Biochemist: The target is the ElaA protein from Actinomycetota: MVDPLHAAPPLGSGAAAARERRRPAAGGSRTIHRMVEVHQAGFAQLDPHTLYEVLRLRAEVFVVEQDCPYQDLDNRDVEPTALHVWSTGDGALLGYLRVLEEPDGTARIGRVVVRGAARGTGVVQRLMHAALAHIGARPSVLAAQAHLERFYARFGYRACGPGFDEDGIPHLPMRRDAD

The starting binder is: SAARRRRRAVARVKDPNAVKEALLRELEASLARERAARARSNLGDAEQRRFREEWFREFTAETDAKFREHGLPTDP

Structure prediction before any mutation:
């Protein structure tokens, strides 16, 4: 059984998610023309350069920005059923998330991160849509920073247990039921 | 100097996924050491941010060195 206390709080996408929930003001960011692509791979197909950039982004957001140096590398990145999902713009890594499979078949989304300059531009929504397409009809869970509850609710997640504190940041376990 | 002795060619003819796994375990150990060192410090907020920034630079450099040591690209 995997330790559920390692339900990671790496949802630094909170600022980006909060920005995305707002109606855009008159138009500047809406008119920025960026080519944003979303990619996915299992560990065996994940190229080393992408792996390196993902590790850098996770450390930058979790350790530097959030002062949350929990055990980010938990040996689950290498699992055969792990899916790595990332986005790029103009060749640069913008954001990332990981989808794991729990022993009971439930999918787990975690390690959700977005580079500071890309927050509020829809990157997390694009990553979540790709994750949900992969998850399909399976139930899925995540641990959200508590202030992101409304953001994840838009994807069908609902609180499914008591909140908890991780390194001083309140978190809420959330679940999306099987279709 | 022992620096060269640490650069094992662990991955030279091995399964590429085994190389990636070994690299991740080495980075995990590096993160665990950083976490323990920070838990022992008593720094104010600005000093803690400088400490995290310094750790991030070292982590990036260590990650880059480990990728190159194992023959893995760090740039496209």
């Amino acid at each position: 059984m995997v330790d559920p206390l390692h339900a990671a709080p790496p949802l630094g996408s909170g600022a980006a998610a909060a920005r995305e929930r707002r109606r855009p003001a008159a138009g500047g960011s809406r008119t920025i023309h960026r080519m944003v692509e979303v990619h996915q791979a299992g560990f065996a197909q994940l190229d080393p350069h992408t792996l390196y950039e993902v590790l850098r982004l996770r450390a930058e957001v979790f350790v530097v920005e959030q002062d949350c140096p929990y055990q980010d590398l938990d040996n689950r990145d290498v699992e055969p059923t792990a899916l790595h999902v990332w986005s790029t713009g103009d060749g640069a890594l913008l954001g990332y998330l990981r989808v794991l499979e729990e022993p009971d078949g439930t999918a787990r989304i975690g390690r959700v991160v977005v580079r500071g300059a890309a927050r509020g531009t829809g990157v997390v929504q694009r990553l979540m849509h790709a994750a949900l397409a992969h998850i399909g009809a399976r139930p899925s869970v995540l641990a959200a920073q508590a202030h992101l509850e409304r953001f994840y609710a838009r994807f069908g997640y609902r609180a499914c247990g008591p909140g908890f504190d991780e390194d001083g940041i309140p978190h809420l376990p959330m679940r999306r039921d099987a279709d | 100097s022992a620096a060269r002795r640490r650069r094992r060619a662990v991955a030279r003819v091995k399964d590429p996924n085994a190389v990636k796994e070994a690299l991740l375990r080495e980075l995990e150990a590096s993160l665990a050491r950083e976490r323990a060192a920070r838990a022992r410090s008593n720094l104010g907020d600005a000093e803690q941010r400088r400490f995290r920034e310094e750790w991030f630079r070292e982590f990036t450099a260590e990650t880059d060195a480990k990728f190159r040591e194992h023959g893995l690209p760090t740039d496209p």

Structural biologist: All the structures and binding changes here are computed predictions, not laboratory measurements.

Biochemist: How does the binder mutant R38K/W55Y change binding?

Structural biologist: It erodes predicted binding. Binder R38 forms a salt bridge with target D67, and W55 rests on target A59 and V63. Both replacements are smaller and may reach less well, but the mutant has no reliable placement. The start remains the working design.

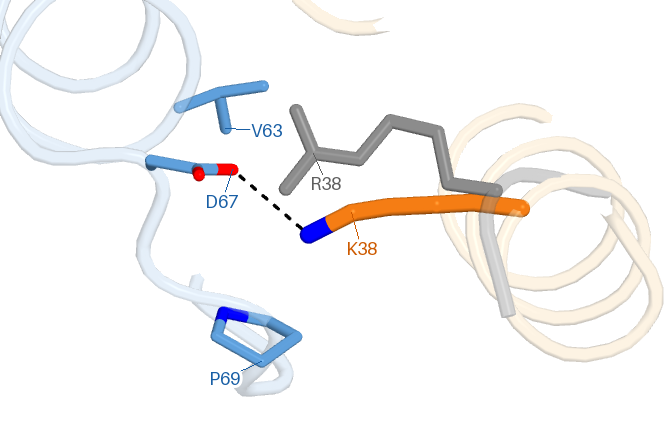
R38K near target V63, D67 and P69, with the old side chain gray, the new one orange and target residues blue. In every panel, a dashed line is a polar contact in that particular model; the text counts only contacts that most of the models share.

Biochemist: Does L31W/R35W weaken or strengthen the grip?

Structural biologist: It weakens the predicted grip. Binder L31 lies against target L73, and R35 against target P69 and Y70. Two tryptophans may be too bulky here, though their contacts are uncertain.

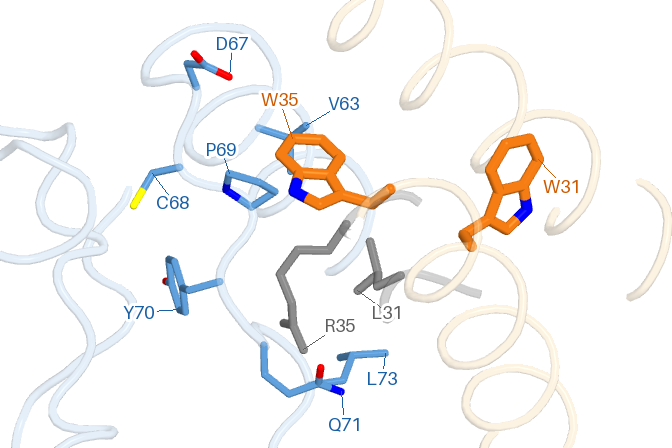
L31W/R35W laid onto the earlier design's pose, near target P69, Y70 and L73.

Biochemist: Would I regret ordering K20V/R25N/F59L?

Structural biologist: Probably; predicted binding gets worse. Binder K20 hydrogen-bonds to the target backbone at F43 and L46, which a valine side chain cannot do. R25 only grazes target N75, while F59 meets target A59. Without a dependable pose, the lysine is only a suspect.

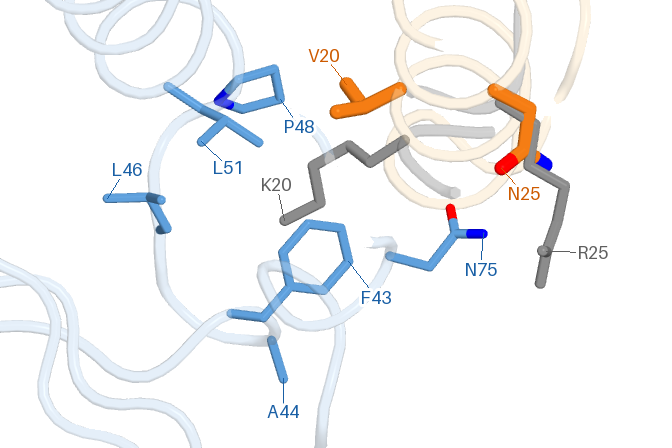
K20V and R25N with target F43, L46, L51 and N75.

Biochemist: What does K20R/F56Y do to binding?

Structural biologist: It is predicted to reduce it. Arginine keeps the charge but may fit the target backbone differently, and tyrosine adds a hydroxyl where binder F56 meets target A59, E60 and V64. Neither can be placed confidently.

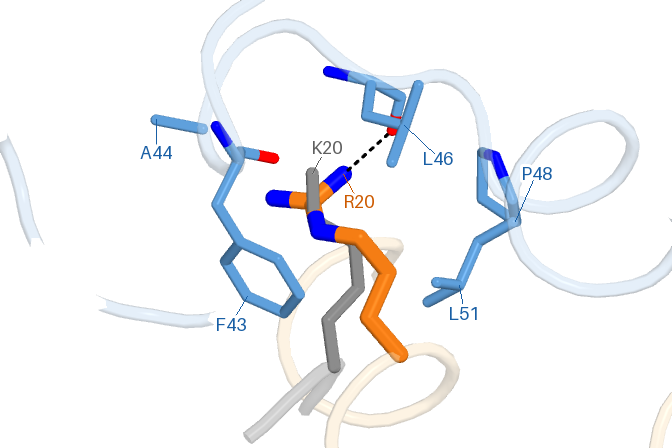
K20R beside target F43, A44 and L46.

Biochemist: Is the hold tighter or looser with R52M/F67Y?

Structural biologist: Looser, as modelled. Binder R52 forms a salt bridge with target D67 and hydrogen-bonds to the backbone of V63 and V64; methionine's side chain can do neither. Binder F67, against target P48 and Y52, changes too, and the new arrangement is unclear.

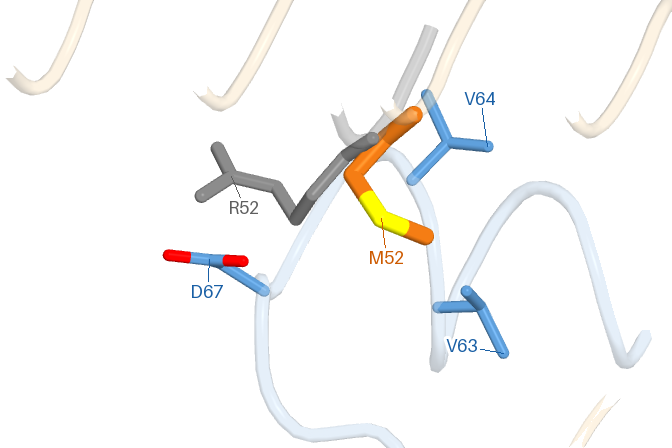
R52M beside target V63, V64 and D67.

Biochemist: Would R52N/F67Y be an order to regret?

Structural biologist: Probably; expected binding drops, again with no trustworthy pose. Asparagine can hydrogen-bond, but is perhaps too short to replace binder R52 and has no charge for target D67. Both mutants share F67Y, so that swap could also be responsible.

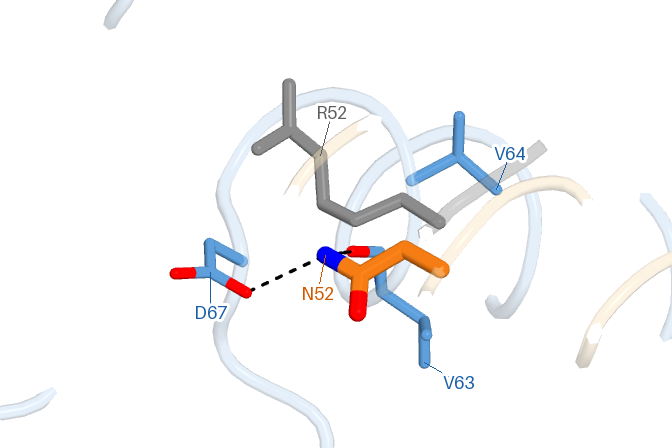
R52N beside target V63, V64 and D67.

Biochemist: Briefly, how does L24F/R35N affect binding?

Structural biologist: Predicted binding suffers. A ring may crowd binder L24's place against target F43 and L55, and asparagine may fall short of target P69 and Y70. The modelled complex is too uncertain to tell.

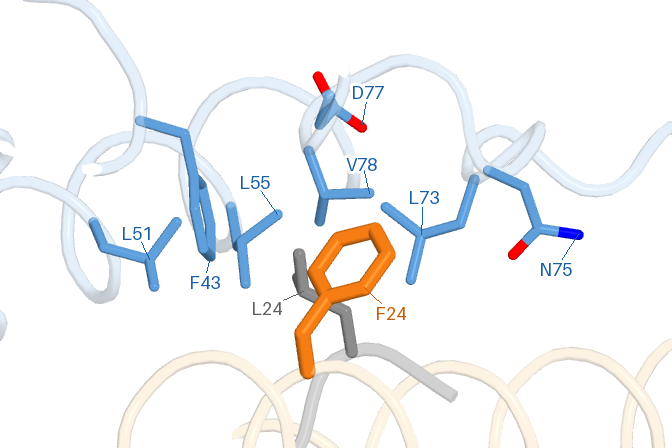
L24F among target F43, L51, L55 and L73.

Biochemist: Does E21R/E34F loosen or tighten the grip?

Structural biologist: It greatly tightens the predicted grip, and this becomes the working design. Binder E34 has no stable contact, whereas F34 lies against target P69. R21 keeps the contact with target F43, and binder K20 gains a hydrogen bond to the backbone of target A44. Aromatic rings suit proline, and shedding two negative charges may suit this acidic site, but neither swap can be credited alone.

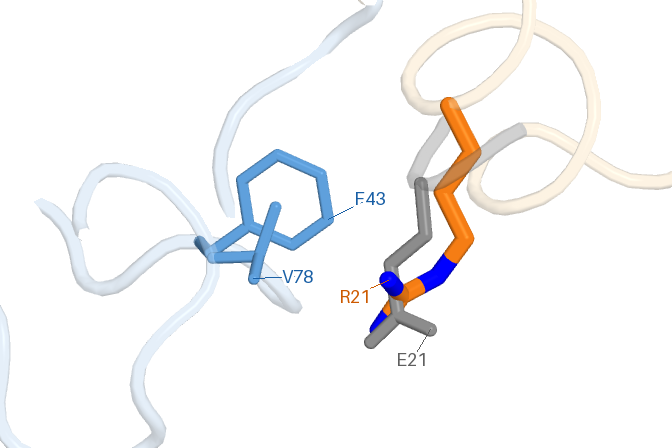
E21R beside target F43 and V78.

Biochemist: Would I be sorry to order L23F/R52H?

Structural biologist: Probably; predicted binding is far worse, with no clear pose. Binder L23 nestles against target L51, Y52 and L55, where a ring may not fit. Histidine, short and mostly neutral, is unlikely to preserve R52's salt bridge to target D67.

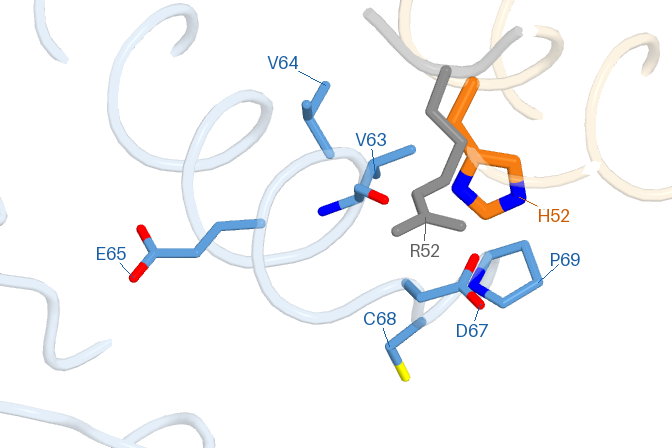
R52H near target V63, V64 and D67.

Biochemist: What happens to binding with K20F/F67Q?

Structural biologist: It falls sharply in the prediction. Binder F20 still touches target F43, P48 and L51, but the lysine's backbone hydrogen bonds vanish. Binder Q67 keeps target Y52 while losing P48 and H49. Either loss could matter.

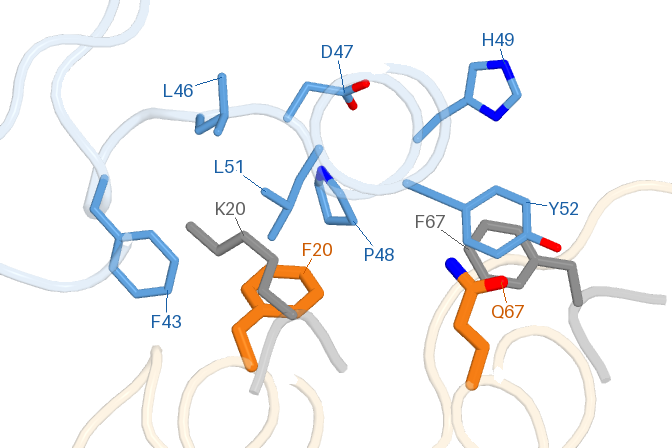
K20F/F67Q with target F43, P48, H49 and Y52.

Biochemist: Does E28R/F56Y strengthen or weaken the hold?

Structural biologist: It weakens the computed hold. Binder E28 hardly reaches the target, whereas R28 hydrogen-bonds with target Q71 and L73, and Y56 keeps the phenylalanine's partners. Binder K20 loses its bond to target A44, but the contacts don't clearly explain the decline.

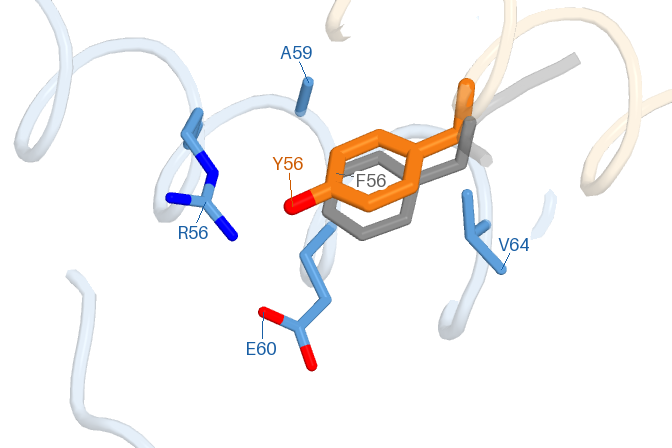
F56Y against target R56, A59, E60 and V64.

Biochemist: Is K20Q/R21E something I'd regret?

Structural biologist: Probably; modelled binding is much worse. Binder Q20 still hydrogen-bonds to the target backbone at L46, but no longer at F43 or A44. E21 still touches target F43. The missing bonds, the more negative charge, or both may be to blame.

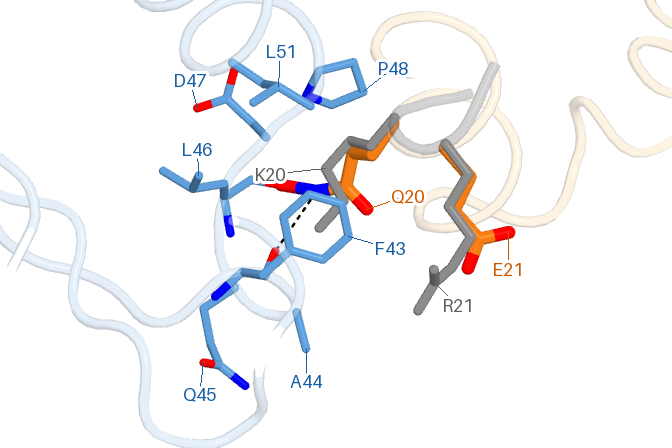
K20Q/R21E near target F43, A44 and L46.

Biochemist: How does K20L/R52K alter binding?

Structural biologist: It severely erodes predicted binding. Binder L20 touches target F43 and L51 without hydrogen bonds. K52 retains the salt bridge to target D67 and the bond to V64's backbone, but loses the one to V63. Backbone bonding at both positions seems valuable.

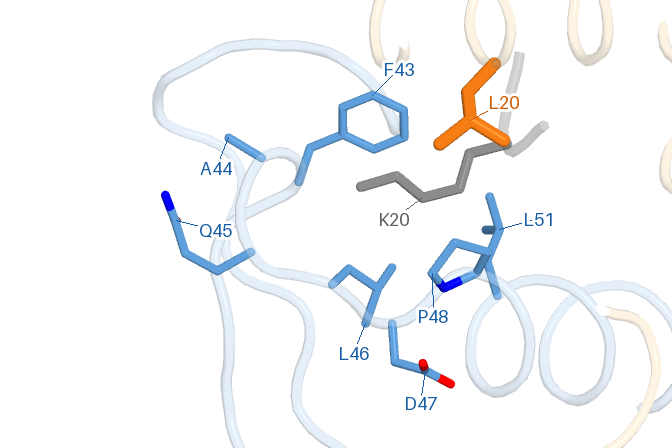
K20L near target F43, L46 and L51.

Biochemist: Is the grip weaker or stronger with T63L/F67M?

Structural biologist: Stronger, as predicted, so both swaps join the working design. Binder L63 still meets target Y52, and M67 keeps target P48, H49 and Y52. Binder R6 and V10, on the first helix, now reach target H49 and P48 respectively. A greasier leucine and a flexible methionine may fit better around the tyrosine.

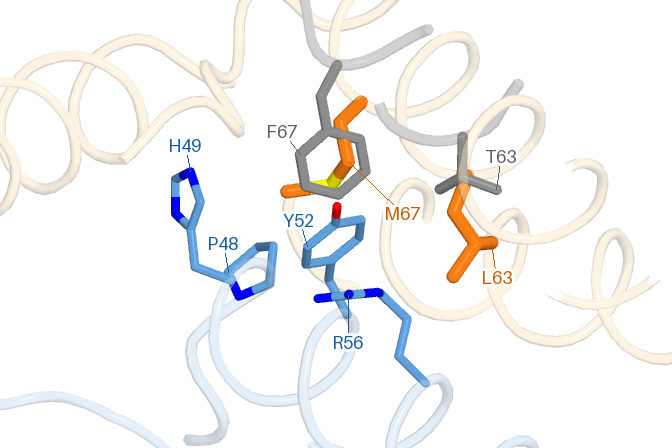
T63L/F67M with target P48, H49, Y52 and R56.

Biochemist: Would I regret V10I/F34Y/F59L, binding-wise?

Structural biologist: Not really; predicted binding is about the same, and the swaps aren't kept. Binder I10 adds contacts with target D47 and H49, and Y34 hydrogen-bonds to target D67. However, L59 largely gives up the ring's packing against target R56 and A59. Gains and losses may cancel.

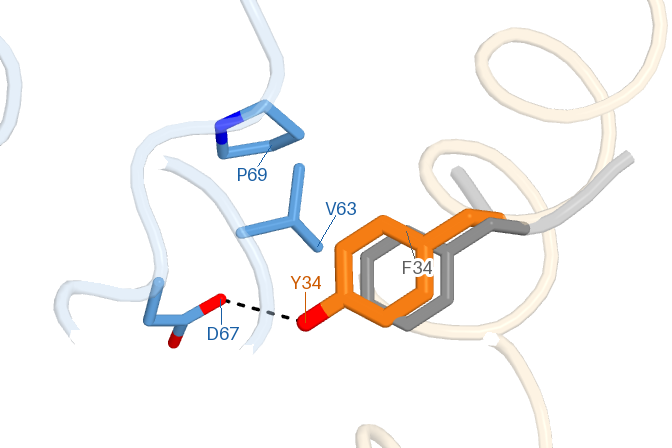
F34Y beside target V63, D67 and P69.

Biochemist: What is the effect of L24G/F59K/L63M?

Structural biologist: A large drop in predicted binding. Glycine removes binder L24's packing against target F43 and L55, and may destabilize the helix. K59 makes no lasting contact, perhaps repelled by target R56, while M63 stays on target Y52.

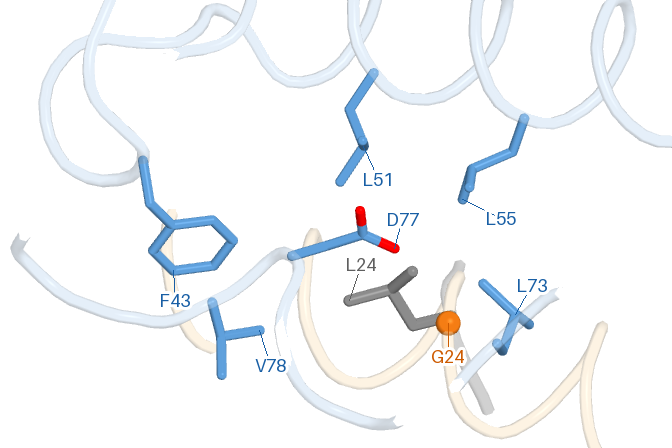
L24G among target F43, L55 and L73.

Biochemist: Does R4E/R6Y/L27V weaken or strengthen the grip?

Structural biologist: It strengthens the predicted grip, and the swaps are kept. Binder R6 simply leans on target H49, whereas Y6 lies against D47 and H49, hydrogen-bonding to D47 and to H49's backbone. Binder position 4 has no stable contact either way, and V27 keeps target L55 and L73. The tyrosine is a plausible contributor, but no mutant isolates it.

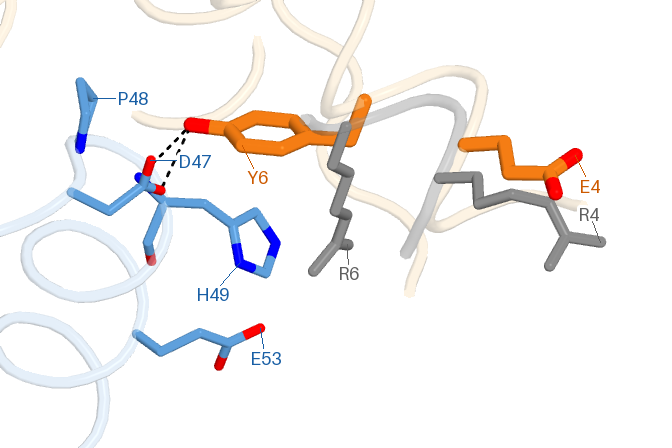
R4E and R6Y with target D47, P48, H49 and E53.

Biochemist: Which design comes out best overall?

Structural biologist: The one carrying R4E/R6Y/E21R/L27V/E34F/T63L/F67M. It has a confidently modelled interface and is predicted to bind far better than the start: SAAERYRRAVARVKDPNAVKRALLREVEASLARFRAARARSNLGDAEQRRFREEWFREFTAELDAKMREHGLPTDP

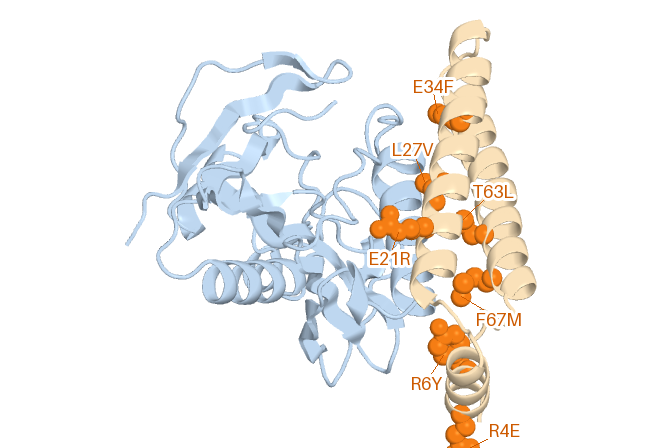
The whole final complex, with the target pale blue, the binder pale orange and side chains that differ from the start as orange spheres.

Biochemist: So what does this target want from a binder?

Structural biologist: The predictions favor a hydrophobic face between two positive anchors. Binder K20 bonds to the target backbone at F43, A44 and L46, while binder R52 bonds to it at V63 and V64 and, like R38, pairs with target D67.

Between them, they favor leucines at binder positions 23 and 24, against target Y52, F43 and L55, and aromatics at 55 and 56, over target A59, V63 and V64. The best design also puts binder F34 on target P69, R21 on target F43, L63 and M67 around target Y52, and Y6 beside target D47 and H49.

They disfavor replacing either anchor, even with the same charge, putting bulky rings at binder positions 23, 24 or 31, and stripping away hydrophobic packing. Because every mutant combines swaps, these preferences for individual positions remain inferences.